The target is a bacterial holo-[acyl-carrier-protein] synthase, the enzyme that attaches the phosphopantetheine arm to acyl carrier protein.

Target sequence: MIVGVGLDLLDVARMERELRAGNGLADQLFTPREIEYCQSKRHPARHFAARFAAKEALFKALAIDAREGLRWREVEVVSGPSGDPSIRLHGKTNELAAQRGVDAIHLTLTHTRELAAANVVLQGRPADGSRLRDE

The binder is a nanobody, with starting sequence: QVQLVESGGGLVQPGGSLRLSCAASGFPVNKAYMNWYRQVPGQGLEWVTSIDTYGDLYYADSVKGRFTVSRDNPKSTVSLQMNSLKPEDTGVYYCMAEINGRYTRFHWGQGTQVTVSS

Predicted structure:
């Protein structure tokens, strides 16, 4: 069953400006492998924006309050054998997903020159599920 | 069909050692993000250590220097060597495979009990 859904949209130009302005911002938001992947691309800002949108969508799907501090690098976008992106969870964020009964994560990414978007669907069984559905 | 079976748990005195093993089947163990988690009594699930598809090793601060994770690809096993055990290491230890294909799948073993007590 679906236990969470998240969607995020991001302006590519804004991502590019924020990465250029912030000392170490890319290292705070992205894993070394994500940085290497994005920087290898013809238009890195588009790929960074898509990965940021994926992390935001994941946090929304888990209902994590952004004001509580987000563990950005614990949500890693990886490339599968066919090149399809998927999410790898680490650490505390993976602990939260397990507590929510998540057993699969579906990710879709897209971008244009101007916008990046990500949709996340969490599949599994709800933790103490009847109460979560009522809320 | 993915299956994970942990073994090697038991009762040990503080300062002792245990070696846990996770037998994996249904997938190549070097193609998955392999993890050890523990359920501490009265607490939530806690990440302990990982070995990624590149062979890089990651440890929670609470176990660095005492625990070593390793992978044996021909035997399809992941091992956790636990040294200098403390009472706070008591819990059920789970092997978990995170497999990234067209979507992410999580597979958990049944767990093995580790008890550190005098």
């Amino acid at each position: 069953m679906i236990v969470g859904v998240g969607l995020d949209l991001l302006d590519v130009a804004r991502m590019e400006r924020e990465l250029r302005a912030g000392n170490g911002l890319a290292d705070q938001l992205f894993t070394p492998r994500e940085i290497e992947y994005c920087q290898s691309k013809r238009h890195p800002a588009r790929h960074f924006a898509a990965r940021f949108a994926a992390k935001e969508a994941l946090f929304k799907a888990l209902a994590i309050d952004a004001r509580e501090g987000l563990r950005w690098r614990e949500v890693e976008v990886v490339s599968g054998p066919s090149g399809d992106p998927s999410i790898r969870l680490h650490g505390k964020t993976n602990e939260l997903a397990a507590q929510r009964g998540v057993d699969a994560i579906h990710l879709t990414l897209t971008h244009t020159r101007e916008l990046a978007a990500a949709n996340v669907v969490l599949q599994g069984r709800p933790a103490d599920g009847s109460r979560l559905r009522d809320e | 069909q993915v299956q994970l079976v942990e073994s090697g748990g038991g009762l040990v005195q503080p300062g002792g050692s245990l070696r846990l093993s996770c037998a994996a089947s249904g997938f190549p163990v070097n193609k998955a993000y392999m993890n050890w988690y523990r359920q501490v009594p009265g607490q939530g699930l806690e990440w302990v250590t990982s070995i990624d598809t590149y062979g890089d090793l990651y440890y929670a601060d609470s176990v660095k220097g005492r625990f070593t994770v390793s992978r044996d690809n021909p035997k399809s096993t992941v091992s956790l060597q636990m040294n200098s055990l403390k009472p706070e290491d008591t819990g059920v230890y789970y092997c978990m495979a995170e497999i990234n294909g067209r979507y992410t799948r999580f597979h958990w073993g049944q767990g093995t009990q580790v008890t550190v007590s005098s």

The site spans the target's strands around D84–L89 and D103–H106, the loop at H90, the helix from N94 to Q99, and R33 on another helix. Numbering runs sequentially along each chain rather than by an antibody scheme. Every structure and binding outcome here is computed, and none is measured. Each design is compared with the reference, the best design up to that point.

Y33→F/Y103→S, compared with the starting nanobody, is predicted to enhance affinity. In CDR1, F33 still rests against target R88 and H90 but lacks the hydroxyl that bonded to H90. In CDR3, S103 keeps contact with target H106 and gives up A104. Binder D52 also loses its salt bridge to target R33. These losses do not explain the gain, and neither swap can be credited alone. Both enter the reference.

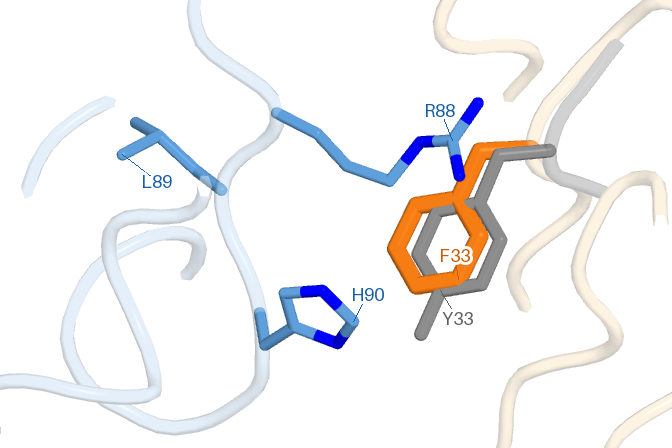
Y33→F beside target R88, L89 and H90, with the old side chain gray, the new one orange and target residues blue. These views use one predicted model apiece and draw its polar contacts as dashes; the discussion ignores those that don't recur across predictions.

N35→I in CDR1 produces much looser predicted binding. The asparagine only grazes target N94, yet with isoleucine no reliable pose emerges. A branched hydrocarbon may fit poorly beside that polar amide.

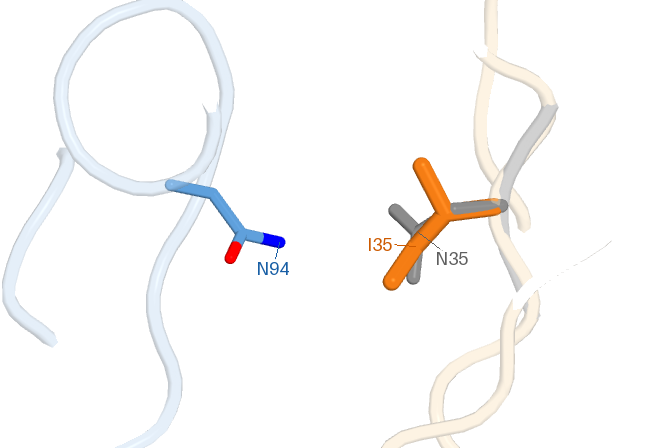
N35→I laid onto the reference pose, near target N94.

With T104→V in CDR3, the modelled association deteriorates sharply. Threonine hydrogen-bonds to the backbone of target I87 and packs against I87 and I105, whereas valine retains only the backbone pairing with I105. Binder E98 and N100 lose contacts too. The two side chains are nearly the same shape, so the hydroxyl probably anchors this part of the loop.

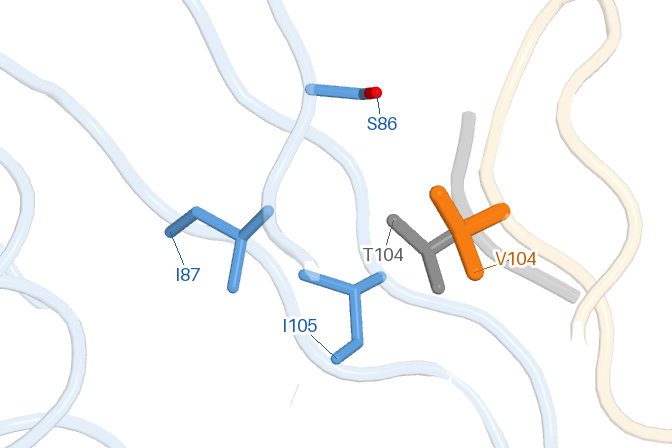
T104→V with target S86, I87 and I105.

E98→Q in CDR3 is predicted to raise affinity. Glutamine keeps the hydrogen bonds to target N94 and the L89 backbone, although packing on R88 goes, as does the bond from binder N100 to R88. A neutral amide can both donate and accept hydrogen bonds and costs less to bury than a carboxylate, which may explain the gain. Q98 joins the reference.

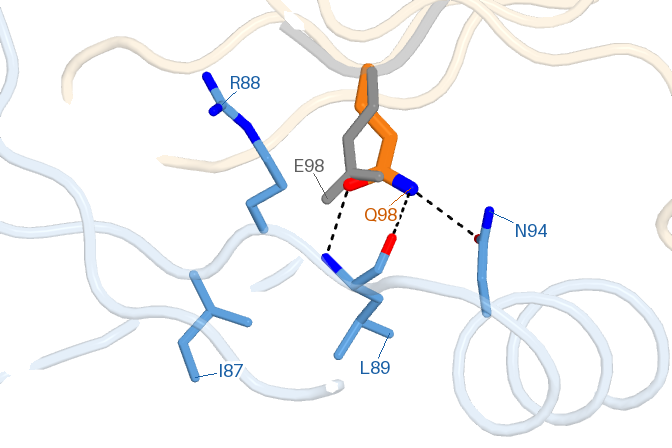
E98→Q among target I87, R88, L89 and N94.

D56→E in CDR2 gives equivalent predicted binding. Aspartate forms a salt bridge with target R33, while the longer glutamate finds no lasting partner. That bridge seems dispensable, and the reference keeps D56.

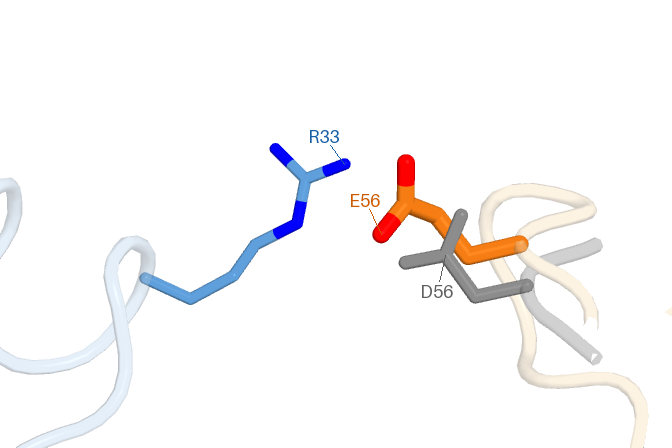
D56→E and target R33.

With G101→M in CDR3, the computed association weakens. Glycine sits just within reach of target D84 and S86. Methionine reaches P81 instead, and binder F106 loses contact with target V102. The loop may need glycine's flexibility or small size more than it needs added packing.

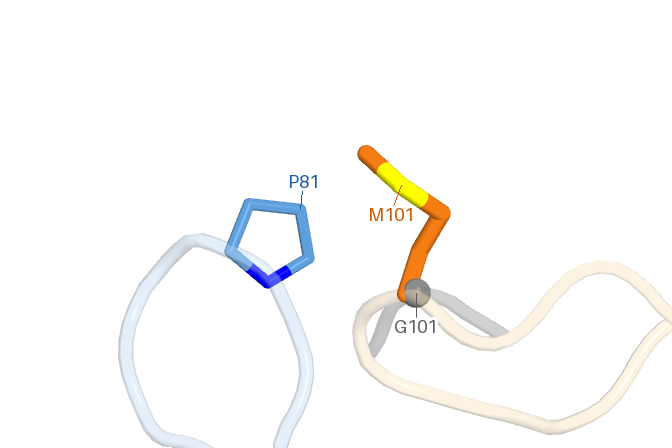
G101→M and target P81.

Y58→W in CDR2 is expected to preserve affinity. Either ring lies against target H90, so extra aromatic surface appears to add nothing. The swap is not kept.

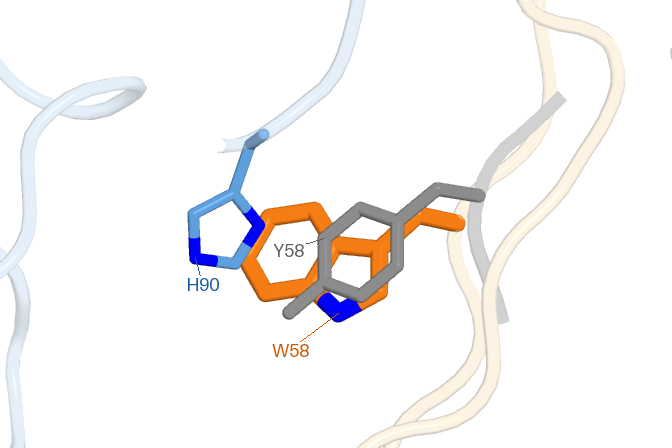
Y58→W next to target H90.

F106→A in CDR3 yields far looser predicted binding. Phenylalanine packs against target V102, D103 and I105 while its backbone pairs with D103. With alanine, the binder has no dependable placement, probably because a methyl group leaves this largely hydrophobic patch unfilled.

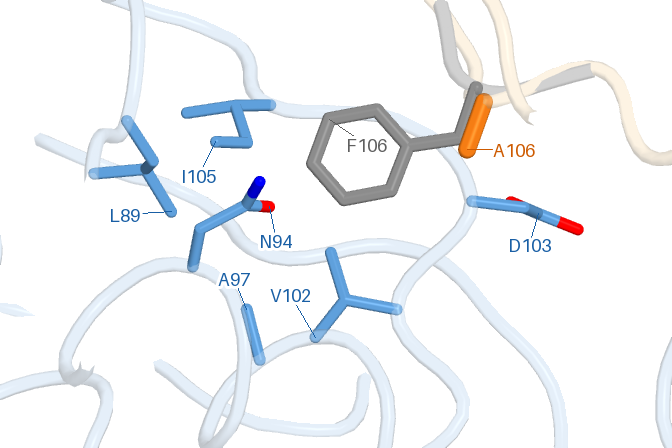
F106→A laid onto the reference pose, with target L89, A97, V102, D103 and I105.

With S103→I, the modelled association seems to hold. Both side chains touch target H106, though binder R105 loses its packing on target A104. The position appears to accept polar and nonpolar residues alike, and serine stays.

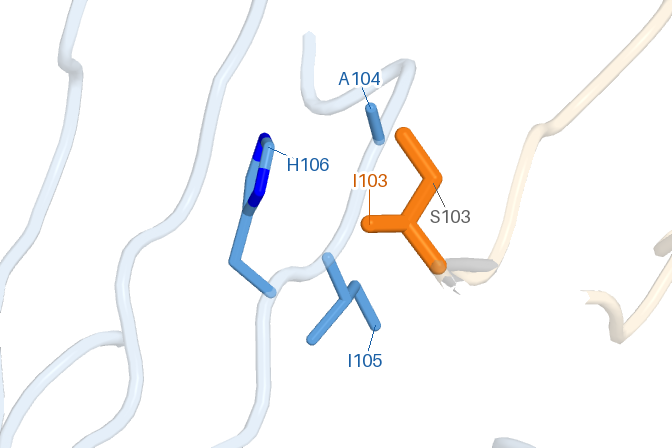
S103→I beside target A104, I105 and H106.

F106→I is predicted to leave affinity about the same. Isoleucine loses target I105 but retains the packing on V102 and D103 and the backbone bond to D103. Taken with the alanine design, this suggests a need for hydrophobic bulk, which need not be aromatic. The reference keeps F106.

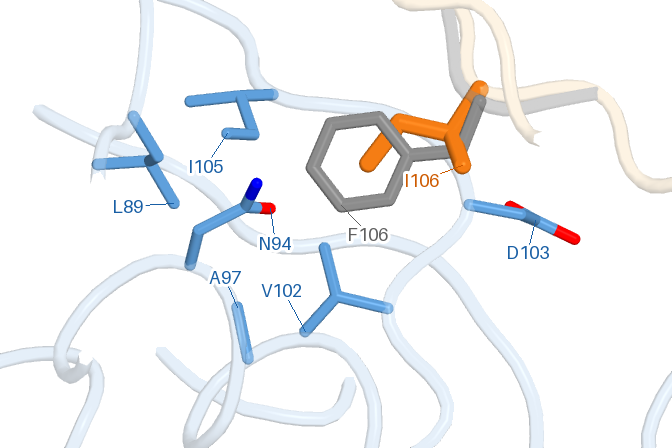
F106→I with target L89, A97, V102, D103 and I105.

D52→N in CDR2 produces looser predicted binding. Both residues only brush target R88, and binder F106 slips off target V102, so the local contacts explain little. Negative charge may be useful near target R33 and R88 even without a steady salt bridge.

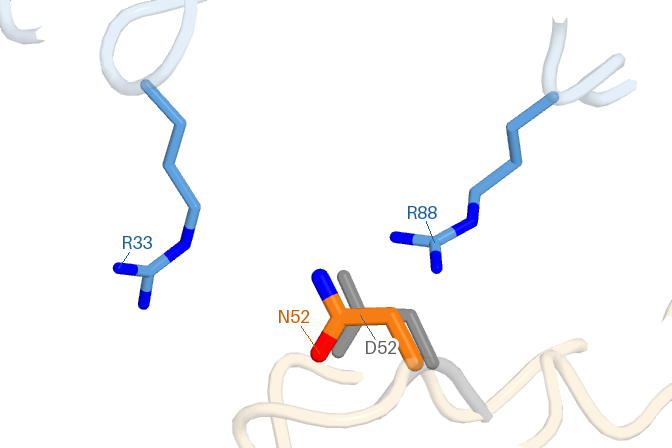
D52→N with target R33 and R88.

With N35→E/Q98→K, the computed association deteriorates greatly. In the reference, both binder amides hydrogen-bond to target N94, and Q98 also bonds to the L89 backbone. The new design has no credible pose. Longer, charged side chains may disrupt this network, but their separate effects are unknown.

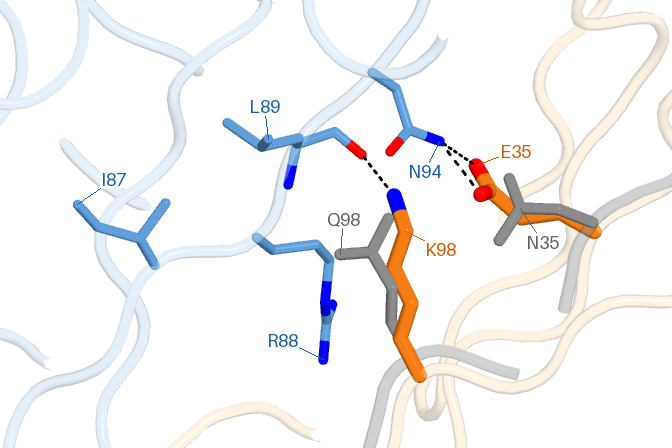
N35→E/Q98→K with target I87, R88, L89 and N94.

R105→I in CDR3 is expected to maintain affinity. Arginine packs on target A104, whereas isoleucine only skims D103 and A104, and binder S103 gains a hydrogen bond to target H106. Neither arginine's charge nor its reach seems essential, and the reference is unchanged.

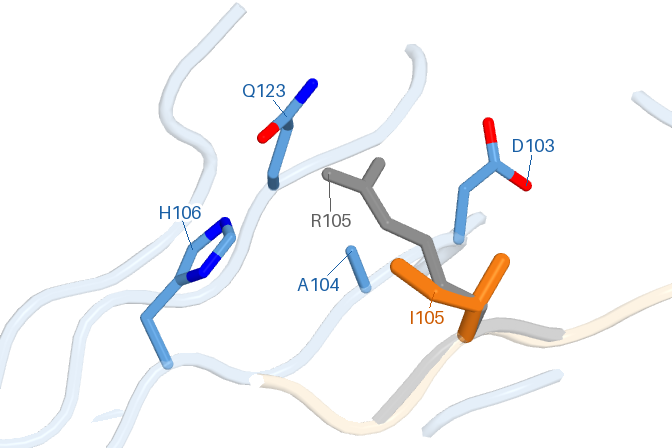
R105→I near target D103, A104, H106 and Q123.

Y58→E gives tighter predicted binding. Glutamate still packs against target H90 and now hydrogen-bonds to it. Binder Y37 gains a bond to the target E95 backbone and N100 regains its bond to R88, while F106 loses target V102. Since tryptophan made no difference, H90 seems to reward a well-placed polar partner more than a larger ring. E58 is carried forward.

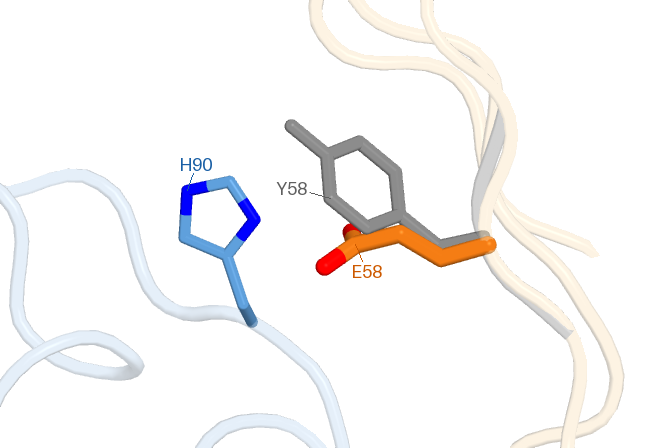
Y58→E next to target H90.

With Q98→L/N100→S, the modelled association worsens sharply. Q98 had bonded to target N94 and the L89 backbone, while N100 had packed on V78 and bonded to S86, R88 and the I87 backbone. The binder now adopts a different pose, with L98 against target L29, F52 and W72, and S100 against E56 and W72. The amides probably help fix the original pose, though this design cannot separate their roles.

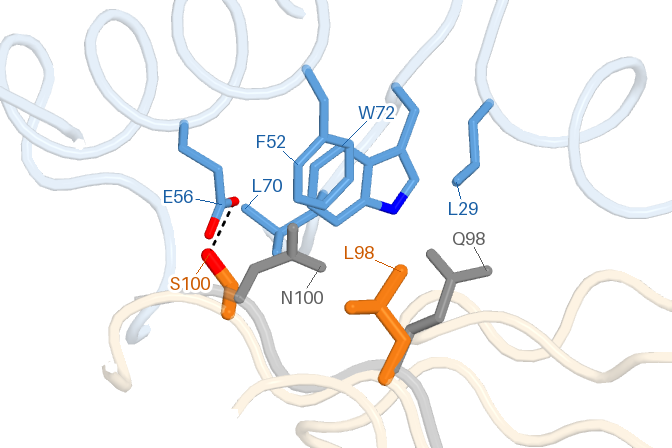
Q98→L/N100→S with target L29, F52, E56 and W72, the reference binder laid onto the new pose.

D52→E/R102→M is predicted to preserve affinity. D52 bridges to target R33 in the current reference. E52 also bridges to R88 and packs on R88 and H90, but comes close to the like-charged target E76. In CDR3, M102 gives up arginine's salt bridge to target D84. Gains and losses may cancel, or each may be small. Neither swap is kept.

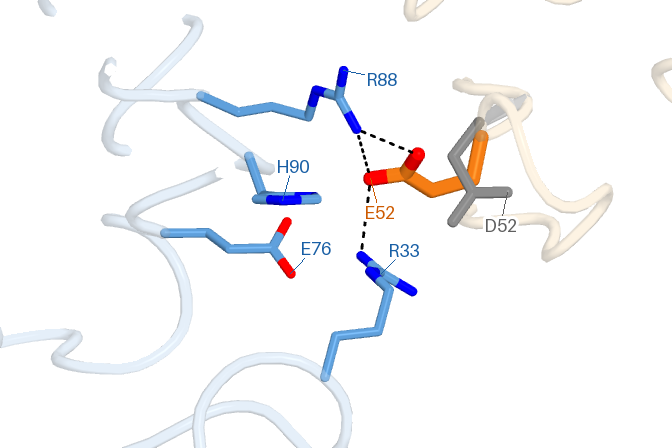
D52→E among target R33, E76, R88 and H90.

N35→D/N100→E produces weaker predicted binding. D35 keeps the bond to target N94. E100 still packs on target V78 and forms a salt bridge with R88, but loses the hydrogen bonds to S86 and the I87 backbone. Binder Q98 also loses target N94, and T104 its packing on target I105. Neither swap is isolated, but the new salt bridge appears not to repay the disturbed network.

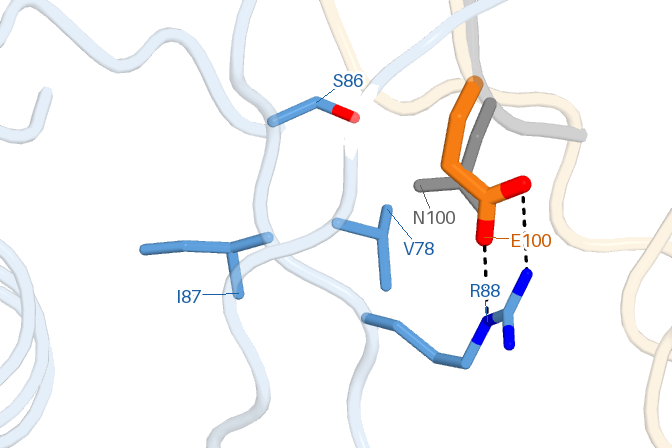
N100→E with target V78, S86, I87 and R88.

The best design overall carries Y33→F/Y58→E/E98→Q/Y103→S. It is predicted to bind far better than the starting nanobody, with a confidently modelled interface.

Final sequence: QVQLVESGGGLVQPGGSLRLSCAASGFPVNKAFMNWYRQVPGQGLEWVTSIDTYGDLEYADSVKGRFTVSRDNPKSTVSLQMNSLKPEDTGVYYCMAQINGRSTRFHWGQGTQVTVSS

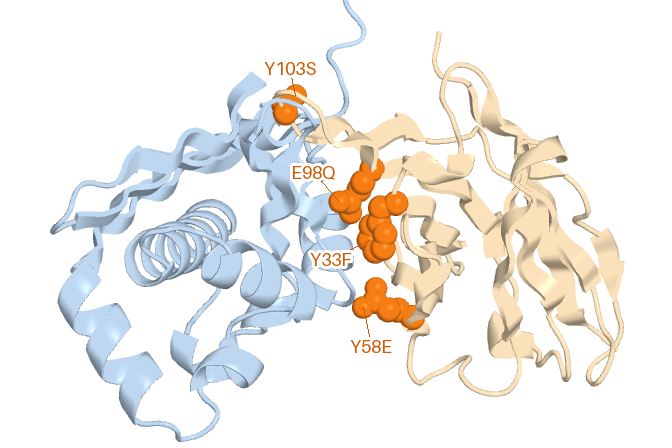
The final complex, with the target pale blue, the binder pale orange and the side chains that differ from the start as orange spheres.

The predictions favor a binder whose CDR3 pairs with the target backbone at D103 and I105 and supplies neutral hydrogen-bonding groups to S86–L89 and N94. That means threonine at binder position 104, glutamine at 98 and asparagine at 100, supported by asparagine at 35, although the evidence for 100 comes only from paired swaps. Position 106 wants a bulky hydrophobe, and 101 does better as glycine than methionine. Acids are favored at 58, facing target H90, and at 52, near target R33 and R88. Binder F33 rests on target R88 and H90, and framework residues Y37, L45, W47 and W108 cover the N94–Q99 helix, though the framework contacts are untested. Binder positions 56, 103 and 105 look tolerant.

The predictions argue against removing the hydroxyl at binder 104, shrinking 106 to alanine, putting isoleucine at 35, neutralizing 52, or trading the amides at 35, 98 and 100 for charged or hydrophobic side chains.